User: The target is the molybdopterin synthase sulfur carrier subunit from Bacteroidota: MKVTIKYFGMIAETAGKSEEILDLKSGFSVQDLKDLQVQKYKIADPEAVQIAVNQDLNSNLDLKEGDEVAFLPPFAGG

The starting design is a 70-residue minibinder: SEEAIVKIFRILLEKAEKGNEEEVRKILQSALNLYKELVKQGKLSEEVMQIHMQYIVNIYFALDRAKKAQ

Here is the predicted structure of the unmutated complex.
Amino acid sequence: MKVTIKYFGMIAETAGKSEEILDLKSGFSVQDLKDLQVQKYKIADPEAVQIAVNQDLNSNLDLKEGDEVAFLPPFAGG
Amino acid sequence: SEEAIVKIFRILLEKAEKGNEEEVRKILQSALNLYKELVKQGKLSEEVMQIHMQYIVNIYFALDRAKKAQ
Repeated sequence: MKVTIKYFGMIAETAGKSEEILDLKSGFSVQDLKDLQVQKYKIADPEAVQIAVNQDLNSNLDLKEGDEVAFLPPFAGG
Repeated sequence: SEEAIVKIFRILLEKAEKGNEEEVRKILQSALNLYKELVKQGKLSEEVMQIHMQYIVNIYFALDRAKKAQ
């Protein structure tokens, strides 16, 4: 399944890009994707990174084809 | 007040949709600094924080939409 990842603020600077498309296996979770990209780009303070799926912070759903996943800088703390 | 803050975020969202990027980024940075301070002082409830975080997300995406419409 293909998902679009968008990086905002200082996270975009750390990743060296503002967006990319990844092809992930079926059943890949939002947390799995966060962990993968945090490790890939060595994103600092990963517990403070906020994730929005399709512009919604309250998503707990597994990823599906065509999802837009936003990595957002922390809004509080830090 | 909480209602006043929501009205400010709605104004920021409208400005972001119109592509007023520099003005929105300055005000948003000031708002984020204020949230950091309120959290430090224990004056911001988790429920109110979630509402404000969603407005901030909507503003970021409105700026992104305005850039892509250019």

What is the site like?

Advisor: The target's strands present Phe8, Ala70 and Leu72 alongside charged Lys6, Glu19 and Glu68. Its loops add Gln55 through Asn58, Pro73, Phe75 and Ala76. All structures and effects on binding here are computed, not measured.

User: Which way does binding move with Phe61Ile and Lys68Asn in the binder?

Advisor: Downward, by prediction. These helix 3 edits remove an aromatic ring and a positive charge. Neither the start nor this variant docks reliably, so contacts cannot explain the drop. The start remains the working design.

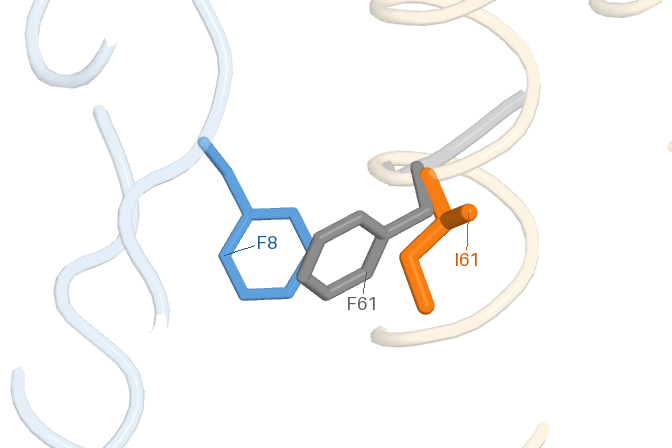
Phe61Ile near target Phe8, with the old binder laid onto the new pose, the old side chain gray, the new orange and the target blue. Only one of the repeated predictions is pictured each time, with dashes for its possible hydrogen bonds; the text follows the consensus of the predictions, so the two can differ.

User: Would you expect Ile56Val with Arg65Tyr to help?

Advisor: No, predicted engagement is about the same. Shortening one helix 3 side chain and making another aromatic leaves the placement uncertain, and neither edit is kept.

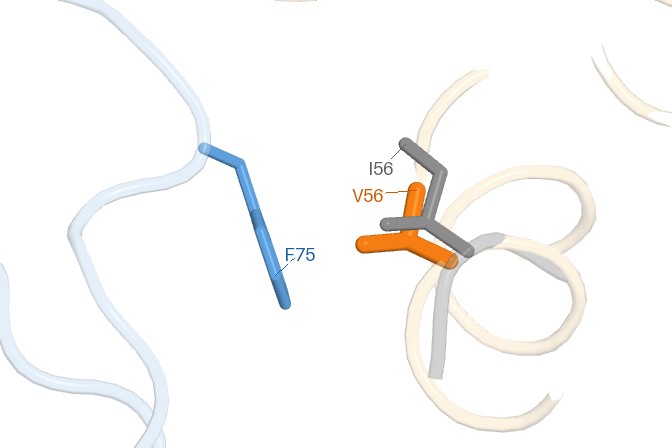
Ile56Val beside target Phe75.

User: Good or bad for binding: Met53Asp?

Advisor: Good, in the model. The binder now takes a definite position, with Asp53 on helix 3 against target Phe75. Aspartate is no obvious partner for that ring, so losing methionine's bulk may be what helps. This becomes the working design.

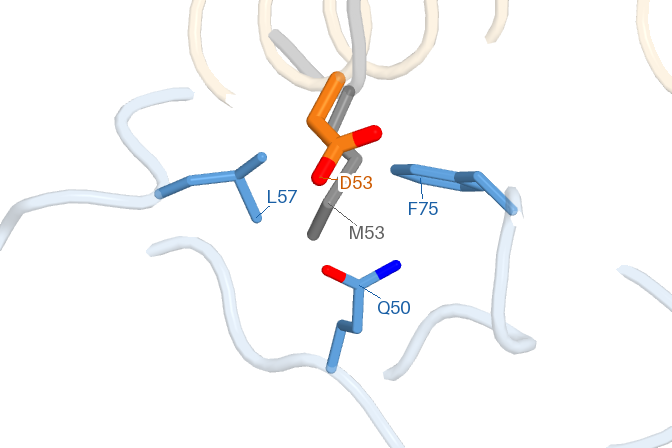
Met53Asp with target Gln50, Leu57 and Phe75.

User: In which direction does Phe61Arg take binding?

Advisor: Sharply downward, by prediction. Phe61 on helix 3 lies against target Phe8, Gln55, Glu68 and Ala70, whereas the arginine variant has no reliable placement. A flexible cation probably replaces the ring poorly in this partly nonpolar patch, even with Glu68 nearby.

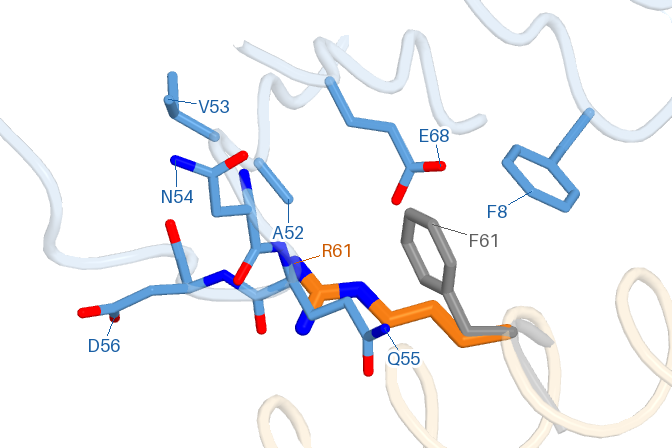
Phe61Arg laid onto the earlier pose, near target Phe8, Gln55 and Glu68.

User: Should Ile11Thr, Arg25Glu and Asp64Glu help together?

Advisor: Yes, they are predicted to help, and all three are carried forward. Positions 11 and 25, on helices 1 and 2, make no lasting target contact. On helix 3, Glu64 keeps the salt bridge to target Lys6 and now rests against Lys6 and Phe8, though it nears the like charge of Glu19. Binder Leu32 gains contact with target Phe75 as Lys36 loses it, and binder Tyr60 reaches target Pro73. Glutamate's extra length may contribute, but no edit is isolated.

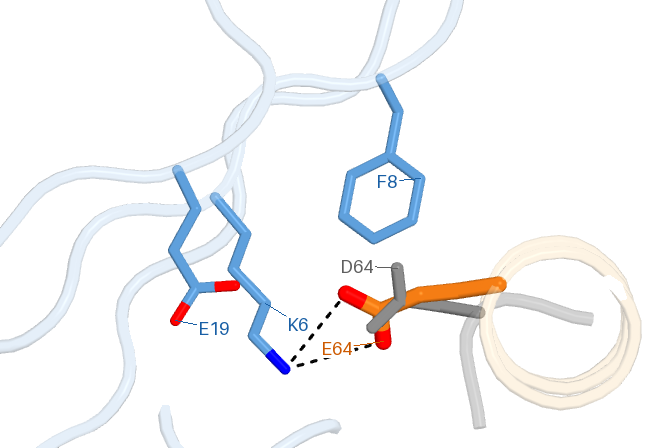
Asp64Glu with target Lys6, Phe8 and Glu19.

User: Is Asp53Ala good or bad?

Advisor: Bad for predicted binding, so Asp53 stays. Aspartate touches target Leu57 and Phe75, while alanine reaches only Phe75, which may explain the loss.

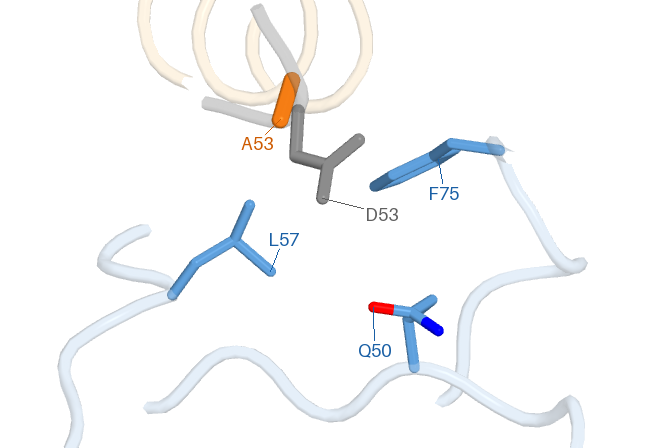
Asp53Ala beside target Leu57 and Phe75.

User: Where does binding go with Lys7Asn, Asp53Ala and Lys67Ala?

Advisor: Far downward, in the model. Position 53 again loses target Leu57, and binder Leu32 leaves target Phe75. Positions 7 and 67, on helices 1 and 3, have no stable target partner before or after, so contacts do not fully explain the larger drop.

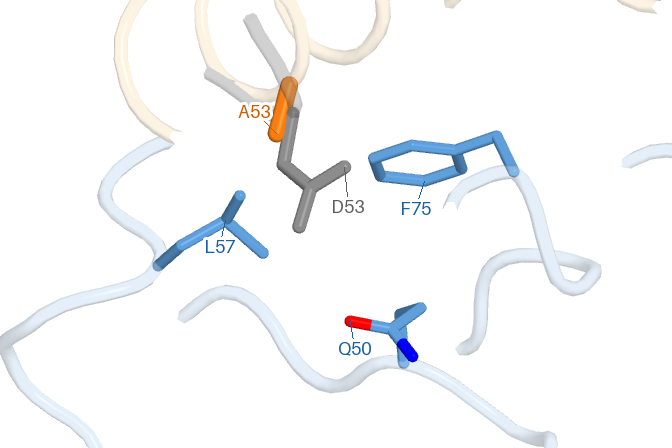
Asp53Ala with target Gln50, Leu57 and Phe75.

User: Would Val57Gln help the binder engage?

Advisor: No, it is expected to hinder engagement severely. Val57 on helix 3 sits against target Leu57 and Phe75, and with glutamine the docking becomes uncertain. A longer, polar side chain probably fits badly between those hydrophobic groups.

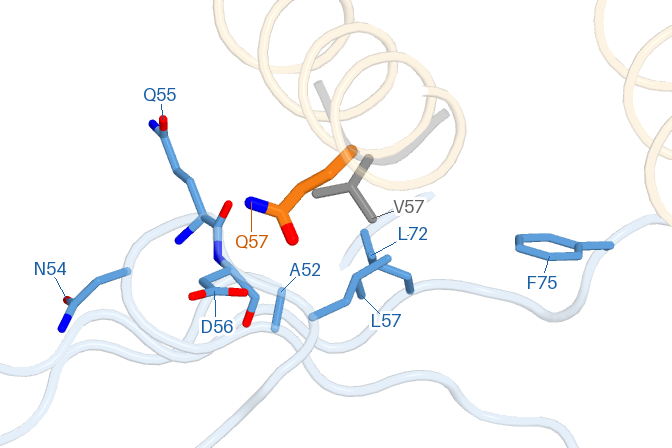
Val57Gln among target Gln55, Leu57, Leu72 and Phe75.

User: Good or bad: His52Leu with Asp53Ala?

Advisor: Very good, by prediction, and this becomes the working design. Ala53 keeps target Phe75 but loses Leu57, while binder Lys36 regains Phe75. Since Asp53Ala alone hurts, His52Leu makes the difference here. Neither histidine nor leucine at 52 holds a target contact, so leucine may act indirectly, perhaps by steadying helix 3 within the binder.

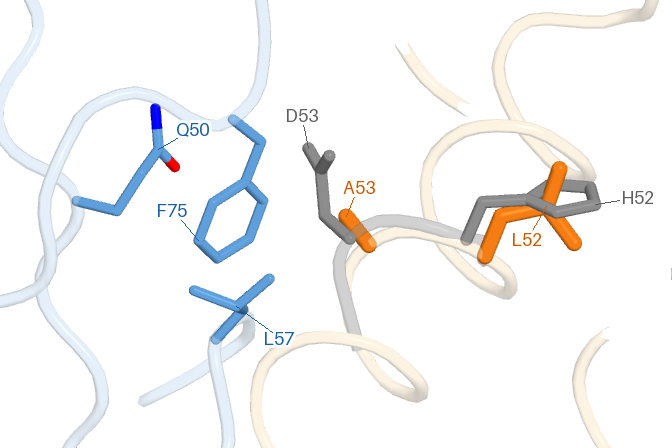
His52Leu and Asp53Ala, with target Leu57 and Phe75.

User: Which way does Val57Lys shift binding?

Advisor: Steeply downward, in the prediction. Val57 now meets target Gln55, Leu57 and Phe75, and lysine leaves no dependable pose. As with glutamine, length and polarity seem unwelcome here.

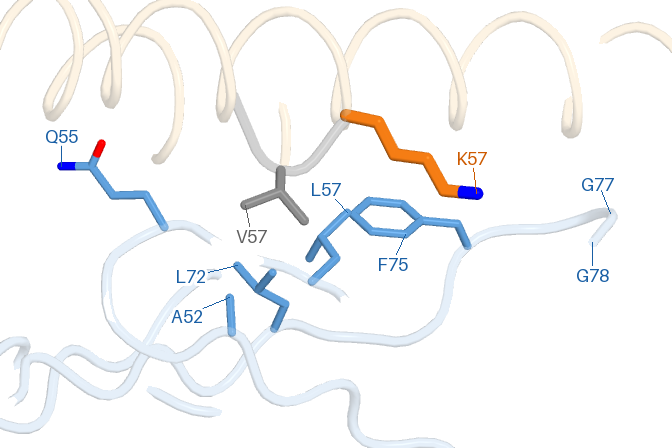
Val57Lys near target Gln55, Leu57 and Phe75.

User: Would you expect Val57Ser and Tyr60Trp to help?

Advisor: No, predicted binding is much weaker, and the placement is unresolved. Serine gives up valine's nonpolar surface, while tryptophan enlarges a helix 3 ring that meets target Phe8, Leu72, Pro73 and Phe75. Either could be responsible.

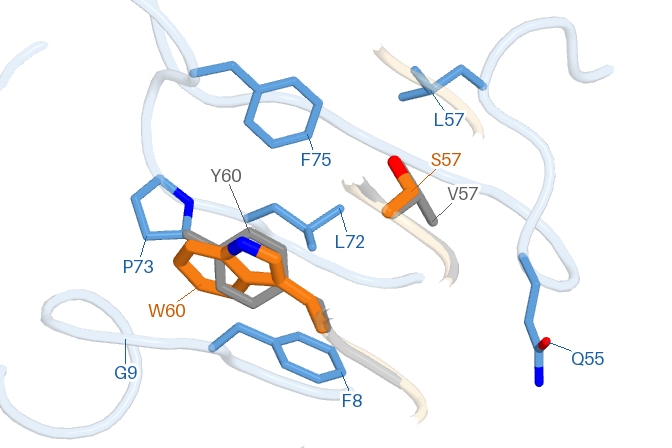
Val57Ser and Tyr60Trp laid onto the earlier pose, with target Phe8, Leu57, Pro73 and Phe75.

User: Is Glu22Lys good or bad for binding?

Advisor: Neither, as modelled. This helix 2 position has no persistent target contact with either charge, which probably explains the tolerance. The working design keeps Glu22.

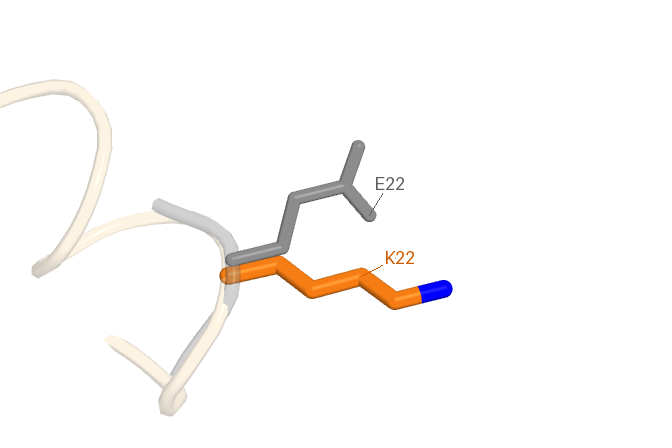
Glu22Lys, with no target residue close enough to draw.

User: What direction do Leu32Val, Gln50Ser and Phe61Thr give?

Advisor: Strongly downward for computed binding, with no settled pose. All three shorten interface side chains: Leu32 on helix 2 touches target Phe75, Gln50 on helix 3 hydrogen-bonds to target Asn58, and Phe61 covers the patch around target Phe8. Their shares of the loss cannot be separated.

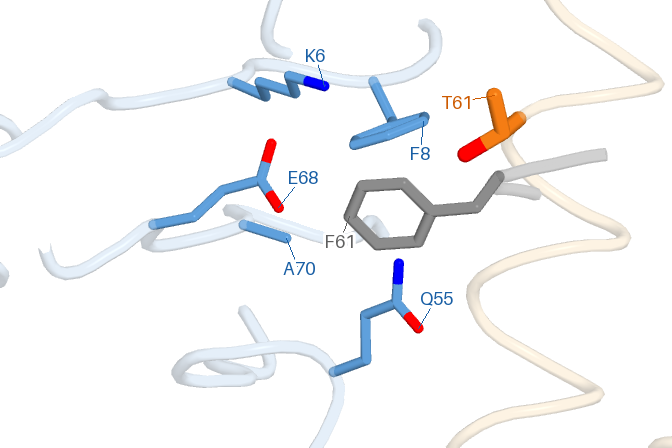
Phe61Thr with target Phe8, Gln55, Glu68 and Ala70.

User: Should Lys7Asn alone help?

Advisor: No, modelled engagement seems unaffected, and the edit is not kept. Neither residue makes lasting contact with the target. That hints that the earlier drop involving Lys7Asn owes more to Asp53Ala and Lys67Ala, although the working design differs now.

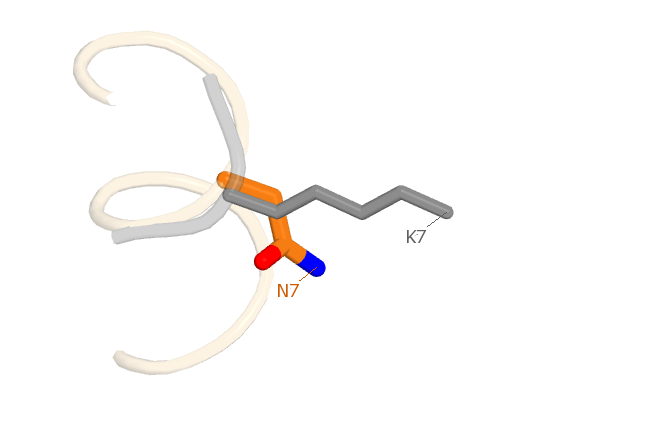
Lys7Asn, with no target residue near enough to show.

User: Good or bad: Tyr35Phe plus Ala53Tyr?

Advisor: Very bad, by prediction, and the binder no longer docks convincingly. Tyr35 on helix 2 lies against target Phe75 and Ala76, and Ala53 also borders Phe75. A large ring at 53 may crowd that spot, as methionine might, but losing the Tyr35 hydroxyl could also matter.

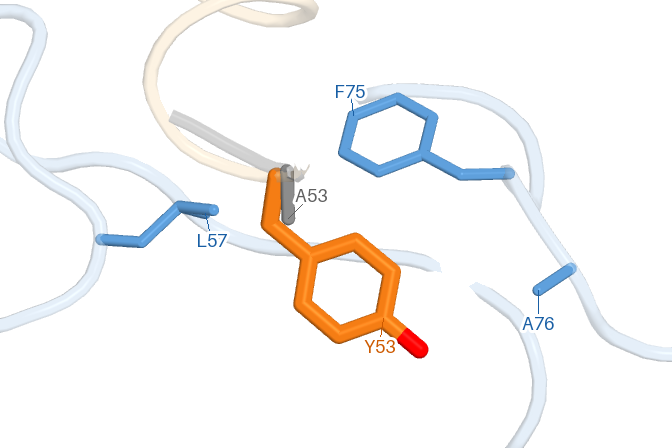
Ala53Tyr beside target Leu57, Phe75 and Ala76.

User: How does binding move with Lys36Arg, Ile56Met and Lys68Tyr?

Advisor: Far downward, in the model. Lys36 on helix 2 leans on target Phe75 and Ala76; arginine keeps Ala76 and hydrogen-bonds to the Phe75 backbone. Met56 touches Phe75 as isoleucine does. Tyr68 escapes the like charge of target Lys6 but gives up a salt bridge to target Glu19 and only grazes Ser18. Binder Gln50 also stops packing against target Asn58. The losses plausibly outweigh the new hydrogen bond, though no single edit can be blamed.

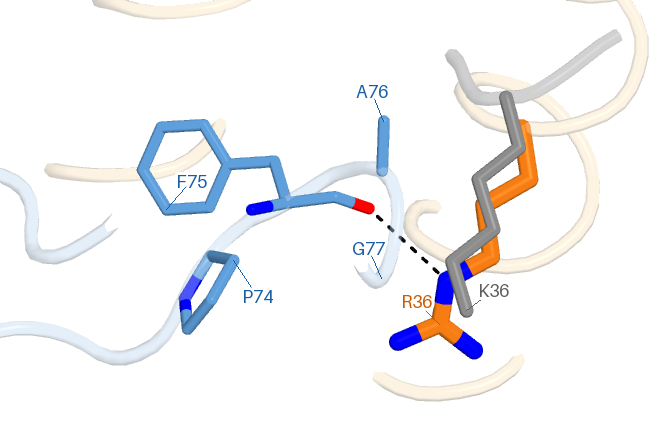
Lys36Arg with target Pro74, Phe75, Ala76 and Gly77.

User: Would Leu32Phe and Phe61Val help?

Advisor: No, they are predicted to hinder engagement greatly, leaving no trustworthy pose. One adds bulk beside target Phe75, and the other removes the ring beside target Phe8. Crowding, lost surface contact or both could be the cause.

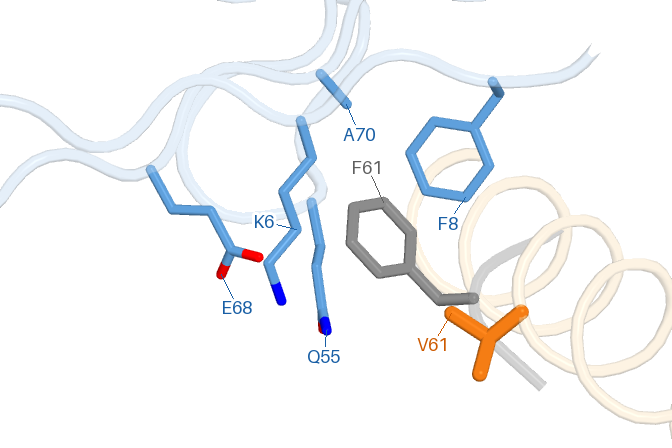
Phe61Val near target Phe8, Gln55, Glu68 and Ala70.

User: Good or bad: Ile56Val, Tyr60Phe and Phe61Ser?

Advisor: Very bad for predicted binding, and the docking is again uncertain. The edits trim a side chain touching target Phe75, strip the hydroxyl from the ring by target Pro73, and put a small polar group by target Phe8. The result matches the other Phe61 replacements without isolating that edit.

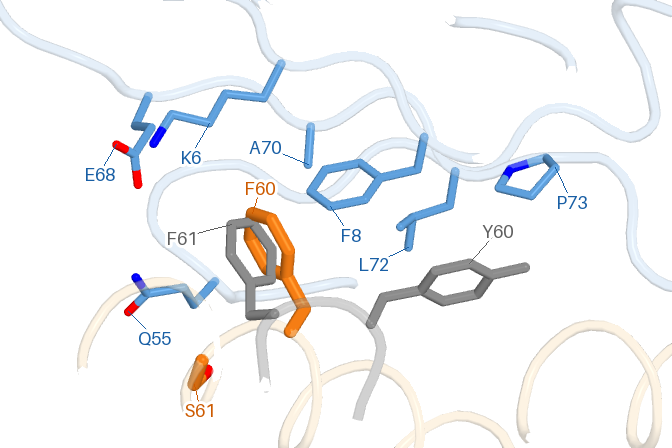
Tyr60Phe and Phe61Ser with target Phe8, Ala70, Leu72 and Pro73.

User: Which design is best overall, and what does this target want?

Advisor: The best carries Ile11Thr, Arg25Glu, His52Leu, Met53Ala and Asp64Glu, and is predicted to bind far better than the start, with a confident interface: SEEAIVKIFRTLLEKAEKGNEEEVEKILQSALNLYKELVKQGKLSEEVMQILAQYIVNIYFALERAKKAQ

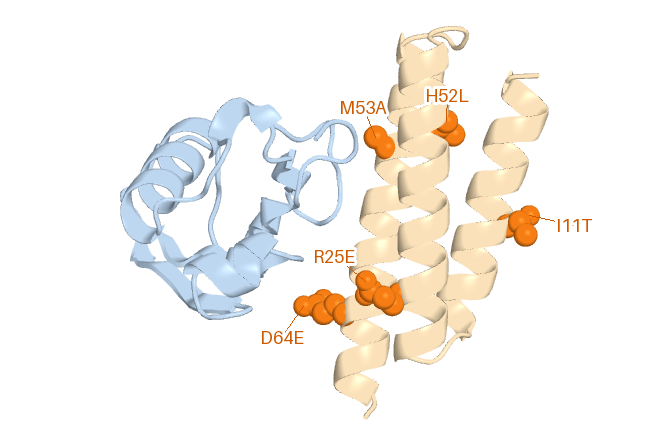
The final complex, with the target pale blue, the binder pale orange and side chains that differ from the start as orange spheres.

The predictions favor a largely nonpolar cradle around target Phe75, formed by binder Leu32, Tyr35, Lys36, Ala53, Ile56, Val57 and Tyr60. The clearest preferences are for compact, hydrophobic valine at 57 and a phenylalanine ring at 61, against target Phe8 and Ala70. Position 53 appears to suit a small residue, with alanine favored when leucine occupies 52.

Around that core, the favored design hydrogen-bonds through Gln50 to target Asn58 and through Gln54 to the backbone of target Gln55 and Leu57. Binder Glu64 and Lys68 form salt bridges with target Lys6 and Glu19, respectively, though none of these polar contacts is tested alone.

The predictions argue against long polar or charged side chains at 57, against replacing Phe61 and, less certainly, against bulk at 53.